The nanobody covered a patch of a ChrR-like cupin domain-containing protein from Pseudomonadota. The patch included an acidic loop near the N-terminus and, toward the other end of the chain, a pair of strands and a helix.

Target sequence: MTVYQFDESNIRWHTIEGFDHLSYFIYEVDEINKGVDLLFKFSANQKIALHRHKANYRTLVVQGELRIYRPNGELKEIRPVGSYVATDAGGEPHTEGGGDQDVVVFFSNRNVADVIYEILDDDLQPIATFGLPEFKALLKAQST

Starting nanobody: EVQLVESGGGLVQAGGSLRLSCVASGIKHGLSFMAWYRQPPGNERDWVATIVVAFTFFADSVKGRFTVSRDNAKNTLYLQMNSLEPEDTATYYCWDYGNKIWGQGTLVTVSS

Residues are numbered sequentially along each chain, not by an antibody scheme, and all mutations are in the binder. Both the structures and the effects on binding were computed, with a model scoring each interface, and nothing was measured.

## Variant 1: V53→R/F57→D

In the starting CDR2, V53 touched the target's I16, and F57 lay against its A128 and T129. With both mutated, the modelled interface deteriorated sharply. The model could not place the binder reliably, perhaps because charges suited these largely nonpolar contacts poorly.

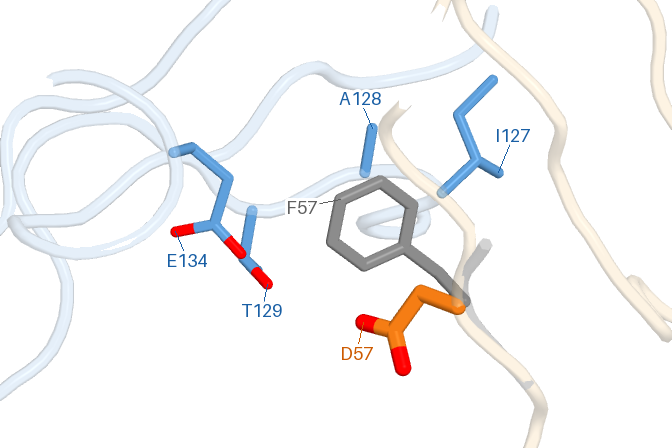
F57→D overlaid on the earlier pose near target I127, A128, T129 and E134, with the old side chain gray, the new one orange and the target blue. These views use one predicted model apiece and draw its polar contacts as dashes; the text counts only contacts that most of the models share.

## Variant 2: F57→P/Y97→T

F57 rested on target A128 and T129, while Y97 in CDR3 met target A49 and I127. The pair was predicted to be very harmful, and no dependable binding mode emerged. Two large rings were gone, and proline may also have strained the backbone.

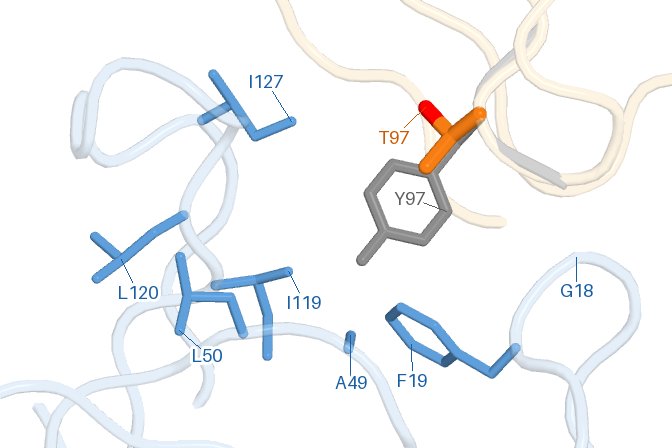
Y97→T overlaid on the earlier pose near target A49, I119 and I127.

## Variant 3: H29→E/F33→Y/G98→A

In CDR1, H29 touched target E17, and F33 nestled among target G18, F19, I119 and I127. G98 grazed target G18 and D20. This variant was far inferior by the score.

E29 put a negative charge beside target E17, Y33 lost both isoleucines, and A98 made no lasting contact. The binder's R45 and W47 gained contacts around target Q125, but T50, V52 and V53 lost some of theirs. Charge repulsion and a hydroxyl in a greasy site were both plausible causes.

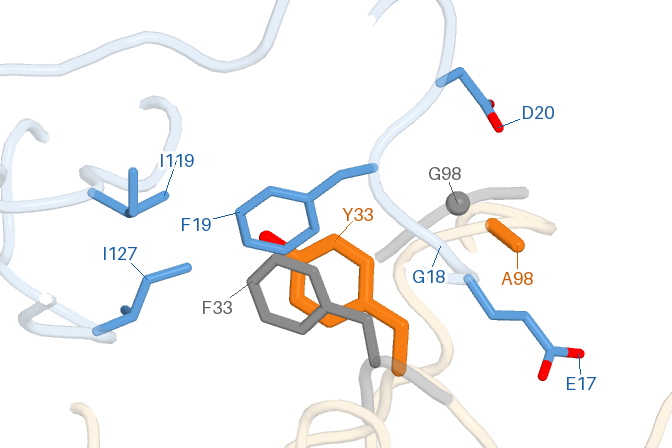
F33→Y and G98→A beside target G18, F19, D20, I119 and I127.

## Variant 4: H29→M/T50→Y/F55→V

H29 sat against target E17. In CDR2, T50 touched target I127 and hydrogen-bonded to its backbone, while F55 covered target F130 and the helix residues E134, A137 and L138. The mutations were expected to reduce affinity greatly, and the binder's position became uncertain. Tyrosine may have crowded the strand, and valine probably covered too little of the helix.

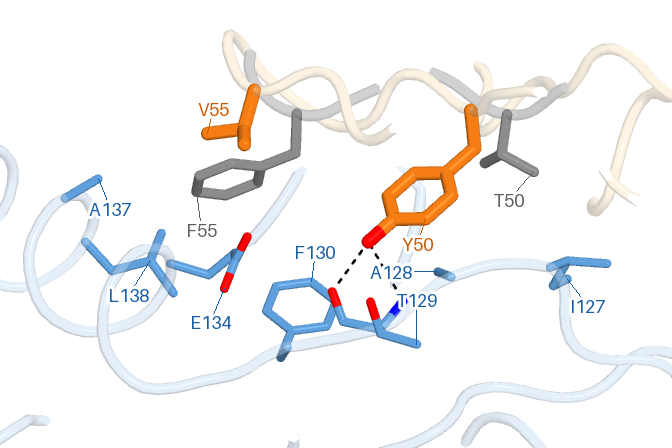
F55→V and T50→Y with target I127, F130, E134, A137 and L138.

## Variant 5: G30→L/S32→G/F33→Y

G30 brushed target E17, S32 hydrogen-bonded to it, and F33 bridged the target's G18, F19, I119 and I127. The modelled interface deteriorated badly.

L30 still only skimmed E17, and G32 bonded to it backbone to backbone. Y33 lost target I119, while the binder's W47 reached target Q125 and Y97 slipped off target A49. Tyrosine at 33 had again lost I119, suggesting a poor fit for its hydroxyl.

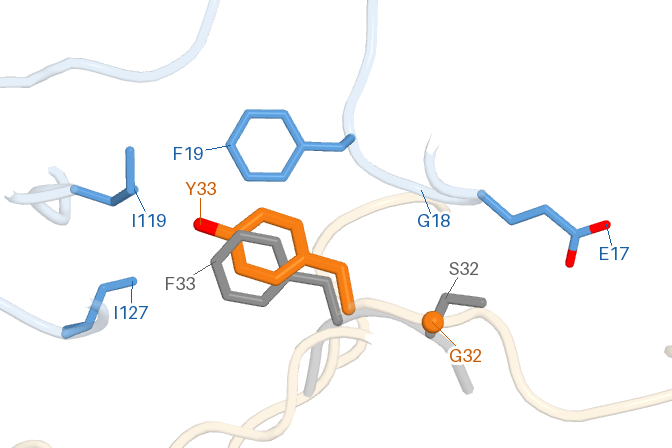
F33→Y and S32→G near target E17, G18, F19, I119 and I127.

## Variant 6: T50→H/F57→I/Y97→G

T50, F57 and Y97 all met the target strand running from I127 to T129, and Y97 also touched target A49. Replacing them was expected to hurt severely. The model found no convincing complex, probably because so much of the grip on that strand changed at once.

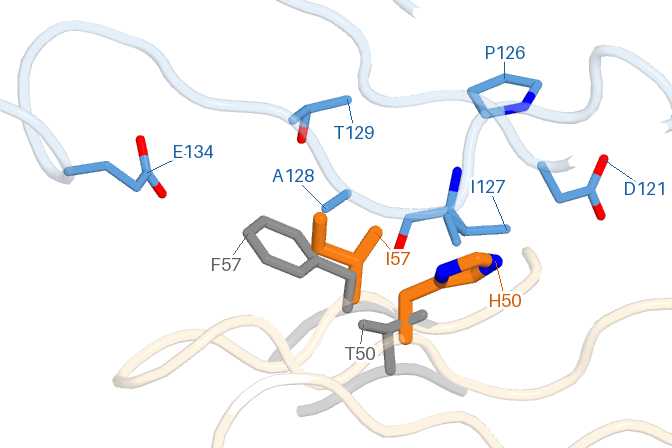
F57→I and T50→H overlaid on the earlier pose along target I127, A128 and T129.

## Variant 7: F33→H/F57→Q/G98→T

F33 lay among target G18, F19, I119 and I127, F57 covered target A128 and T129, and G98 skimmed the acidic loop. The result was much inferior by the score, with no trustworthy placement. Trading both phenylalanines for polar residues likely gave up hydrophobic contact.

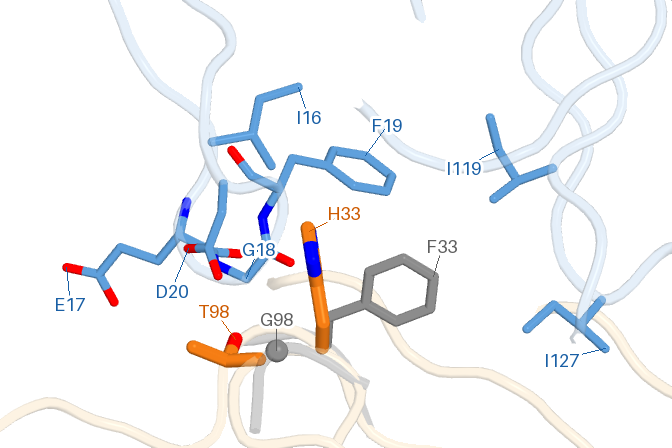
F33→H and G98→T overlaid on the earlier pose near target G18, F19, D20 and I119.

## Variant 8: G30→R/Y97→F

G30 made only glancing contact with target E17, and Y97 leaned on target A49 and I127. These mutations were expected to enhance affinity, and the variant became the best design so far.

R30 lay against E17 and formed a salt bridge with it. F97 kept the tyrosine's contacts without its hydroxyl, and the binder's W47 picked up target Q125. The new charge pair offered a likely explanation, though neither mutation was tested alone. Both were carried forward.

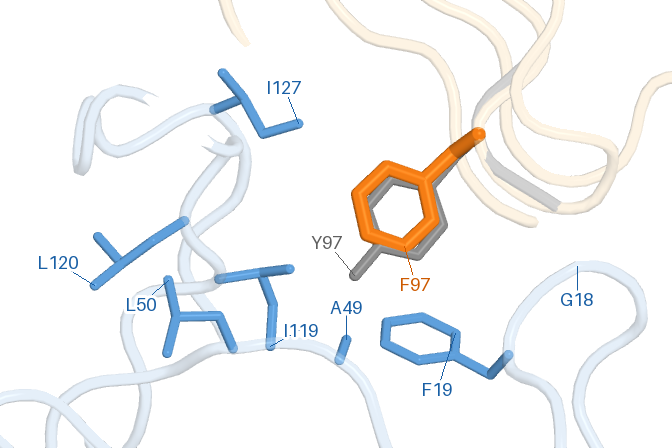
Y97→F among target A49, I119, L120 and I127.

## Variant 9: S32→D/T50→V/F97→L

S32 hydrogen-bonded to target E17, T50 did the same to the backbone of target I127, and F97 touched target A49 and I127. Against the new best design, the set was predicted to be highly harmful and gave no reliable pose. Aspartate may have repelled E17, and valine, though shaped like threonine, had no hydroxyl to offer.

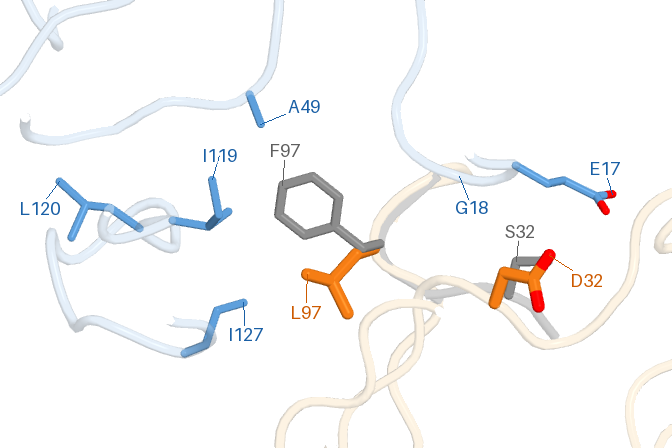
F97→L and S32→D overlaid on the earlier pose near target E17, A49 and I127.

## Variant 10: S32→K/F57→Y/F97→H

S32 was bonded to target E17, F57 lay over target A128 and T129, and F97 met target A49 and I127. The combination was expected to reduce affinity.

K32 touched E17 but formed neither a hydrogen bond nor a salt bridge. Y57 kept the ring's contacts and added hydrogen bonds to target E134 and the T129 backbone. H97 traded its nonpolar contacts for a bond to the target's G18 backbone, and V53 left target I16. The losses apparently outweighed the new bonds.

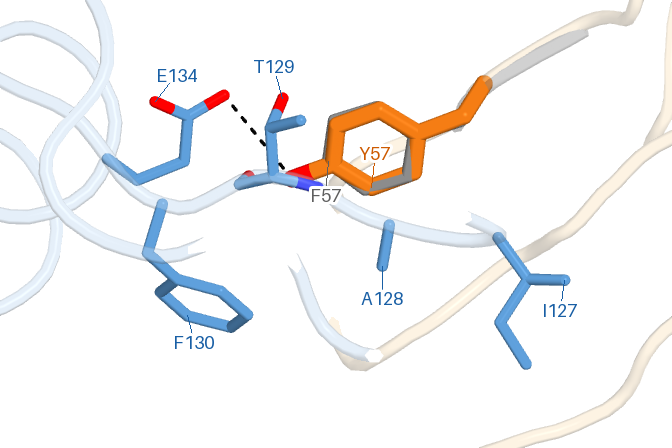
F57→Y beside target A128, T129, F130 and E134.

## Variant 11: S32→Y/F57→W

The same two residues, S32 at target E17 and F57 at target A128 and T129, were both enlarged. The variant was inferior by the score.

Y32 touched E17 without a hydrogen bond. W57 bonded to T129 and extended to target F130, while the binder's V52 lost F130 and V53 lost target I16. The bulkier rings may have displaced their neighbours, but the contacts gave no clear explanation.

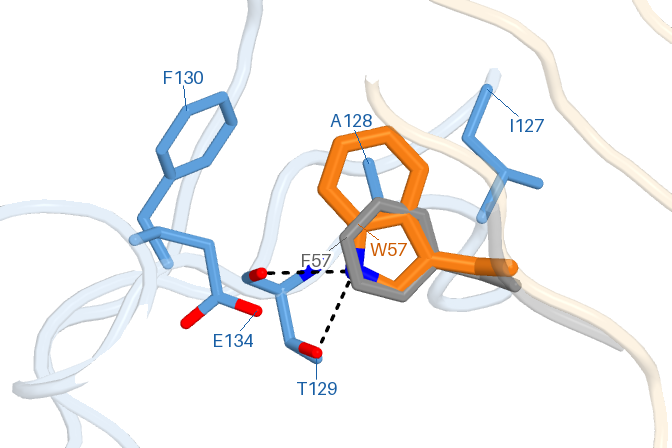
F57→W beside target A128, T129 and F130.

## Variant 12: V53→S/F57→Y/G98→N

V53 touched target I16, F57 rested on target A128 and T129, and G98 lightly met target G18 and D20. The modelled interface improved, making this the best design so far, and all three mutations were kept.

Y57 again bonded to target E134 and the T129 backbone, and N98 bonded to the G18 backbone. S53 only brushed I16 and E17. Elsewhere, the binder's K100 gained a salt bridge with target D122, while S32 lost its hydrogen bond and V52 lost target F130. Adding polar bonds while keeping the rings in place probably helped, though no single mutation could be credited.

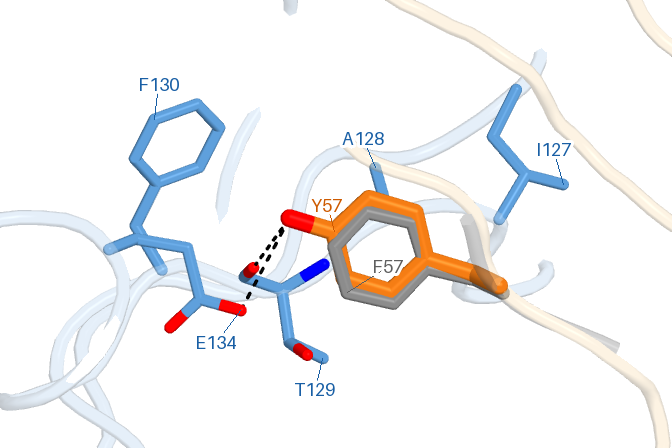
F57→Y with target A128, T129, F130 and E134.

## Variant 13: T50→W/W95→H

T50 held the backbone of target I127, and W95 in CDR3 lay at the fringe of target D122. Compared with variant 12, this pair was expected to hurt greatly. No settled pose was found, possibly because tryptophan was too large for the threonine's place.

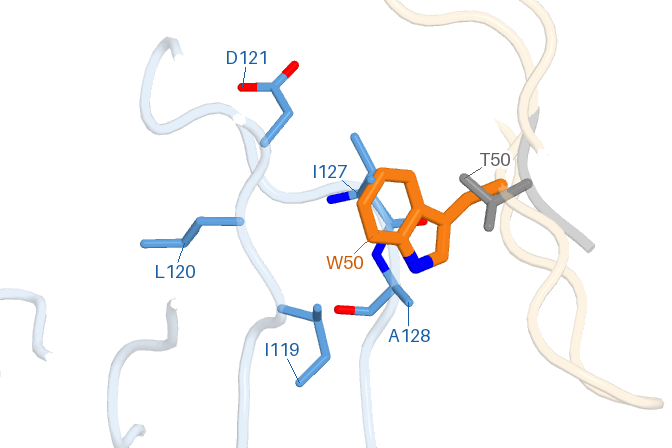
T50→W overlaid on the earlier pose near target D121, I127 and A128.

## Variant 14: T50→L/N98→D

Each old residue hydrogen-bonded to the target's backbone, T50 at I127 and N98 at G18. The mutations were predicted to be very harmful and left the docking unresolved. Leucine's side chain could not hydrogen-bond, and aspartate would have brought a negative charge to an already acidic loop.

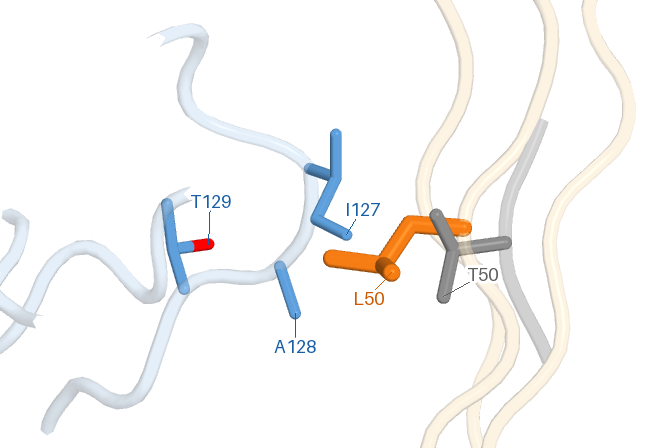
T50→L overlaid on the earlier pose beside target I127, A128 and T129.

## Variant 15: S53→L/Y57→F/F97→K

S53 skimmed target I16 and E17, Y57 bonded to target T129 and E134, and F97 touched target A49 and I127. The modelled interface deteriorated.

L53 settled against I16. F57 covered target A128, T129 and F130 but lacked the hydrogen bonds, and K97 kept only I127. The added nonpolar contact in CDR2 seemingly did not make up for those losses.

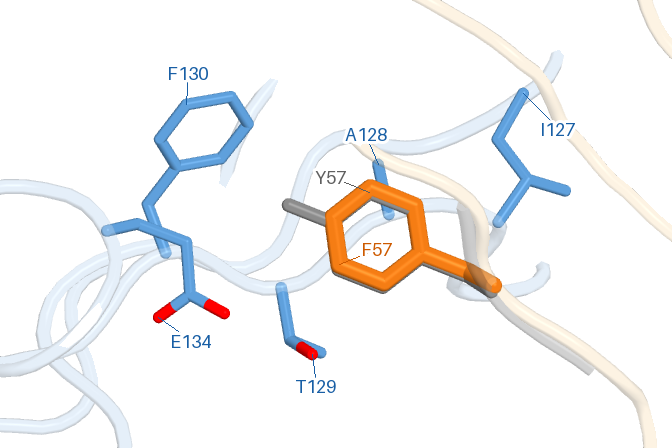
Y57→F near target A128, T129, F130 and E134.

## Variant 16: T50→V/Y57→K

T50 and Y57 bonded to the same target strand, at I127 and T129, and Y57 also reached target E134. Their replacement was expected to reduce affinity sharply. Although lysine could in principle have paired with E134, the model found no credible arrangement, perhaps because the ring and both hydroxyls were gone.

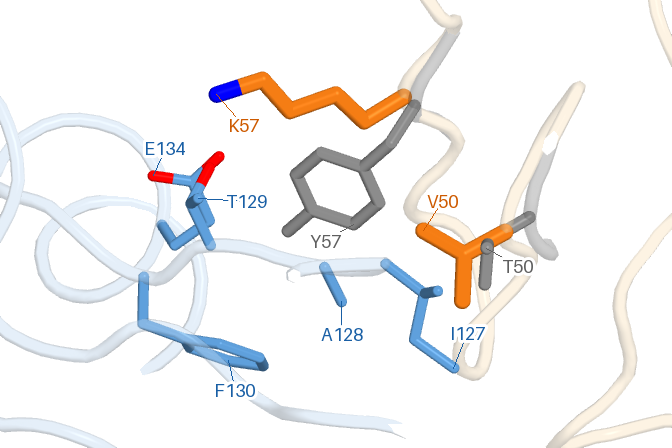
Y57→K and T50→V overlaid on the earlier pose near target I127, T129 and E134.

## Variant 17: F33→Y/F55→L/Y57→E

F33 spanned target G18, F19, I119 and I127, F55 covered target F130 and the helix, and Y57 linked target T129 and E134. This variant was far inferior by the score, and its pose was unreliable. Glutamate may have repelled E134, with the other mutations disturbing both hydrophobic patches.

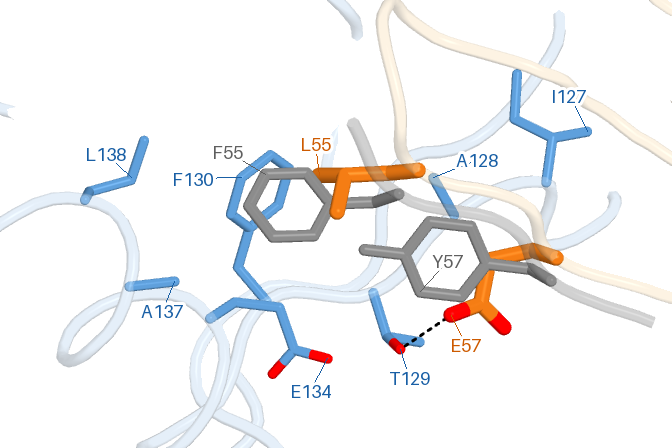
Y57→E and F55→L with target T129, F130, E134, A137 and L138.

## Variant 18: F33→S/T50→V/F55→Y

F33 sat between the target's acidic loop and its I119 and I127, T50 bonded to the I127 backbone, and F55 lay on the target helix. The mutations were predicted to be severely harmful, with no dependable complex. Losing the ring at 33 and the hydroxyl at 50 could have been enough, so the effect of Y55 remained unclear.

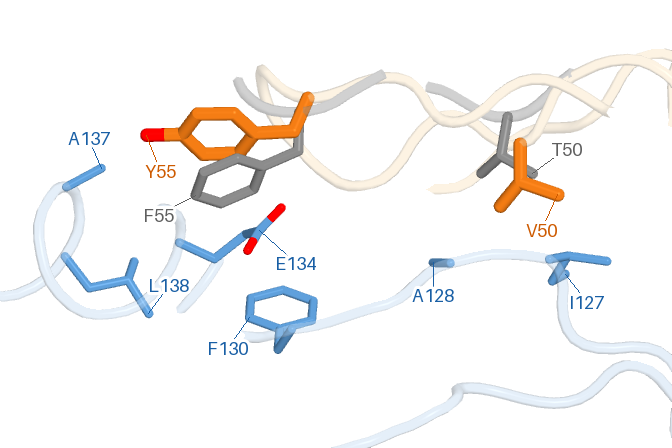
F55→Y and T50→V overlaid on the earlier pose near target I127, F130, A137 and L138.

## What the predictions favor

Variant 12 was the best design overall, carrying G30→R/V53→S/F57→Y/Y97→F/G98→N. It was far superior to the start by the score, and its interface was modelled with confidence.

Final nanobody: EVQLVESGGGLVQAGGSLRLSCVASGIKHRLSFMAWYRQPPGNERDWVATIVSAFTYFADSVKGRFTVSRDNAKNTLYLQMNSLEPEDTATYYCWDFNNKIWGQGTLVTVSS

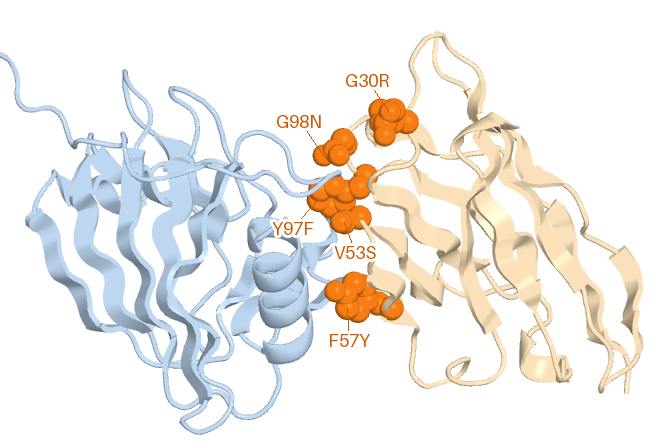
The whole final complex, with the target pale blue, the binder pale orange and the side chains that differ from the start as orange spheres.

Since mutations always came in groups, the preferences at single positions are inferences. The predictions favored an aromatic core on the binder: F33 against target F19, I119 and I127, F55 against F130 and the helix, and F97 against A49 and I127. They also favored T50, a small side chain able to hydrogen-bond to the target's I127 backbone. Every variant that replaced F33, T50 or F55 scored far worse. Only aromatic residues at 57 appeared in well-defined complexes, and tyrosine there added bonds to target T129 and E134.

Around that core, the best design met the target's acids with R30 at E17, Y37 at D121 and K100 at D122. It kept serine at 32, W47 on target I127 and V52 on target F19, and used neutral N98 to reach the G18 backbone. The predictions argued against negative charges near target E17, D20 or E134, bulk at binder positions 32 and 50, and giving up a core ring for a smaller or more polar side chain.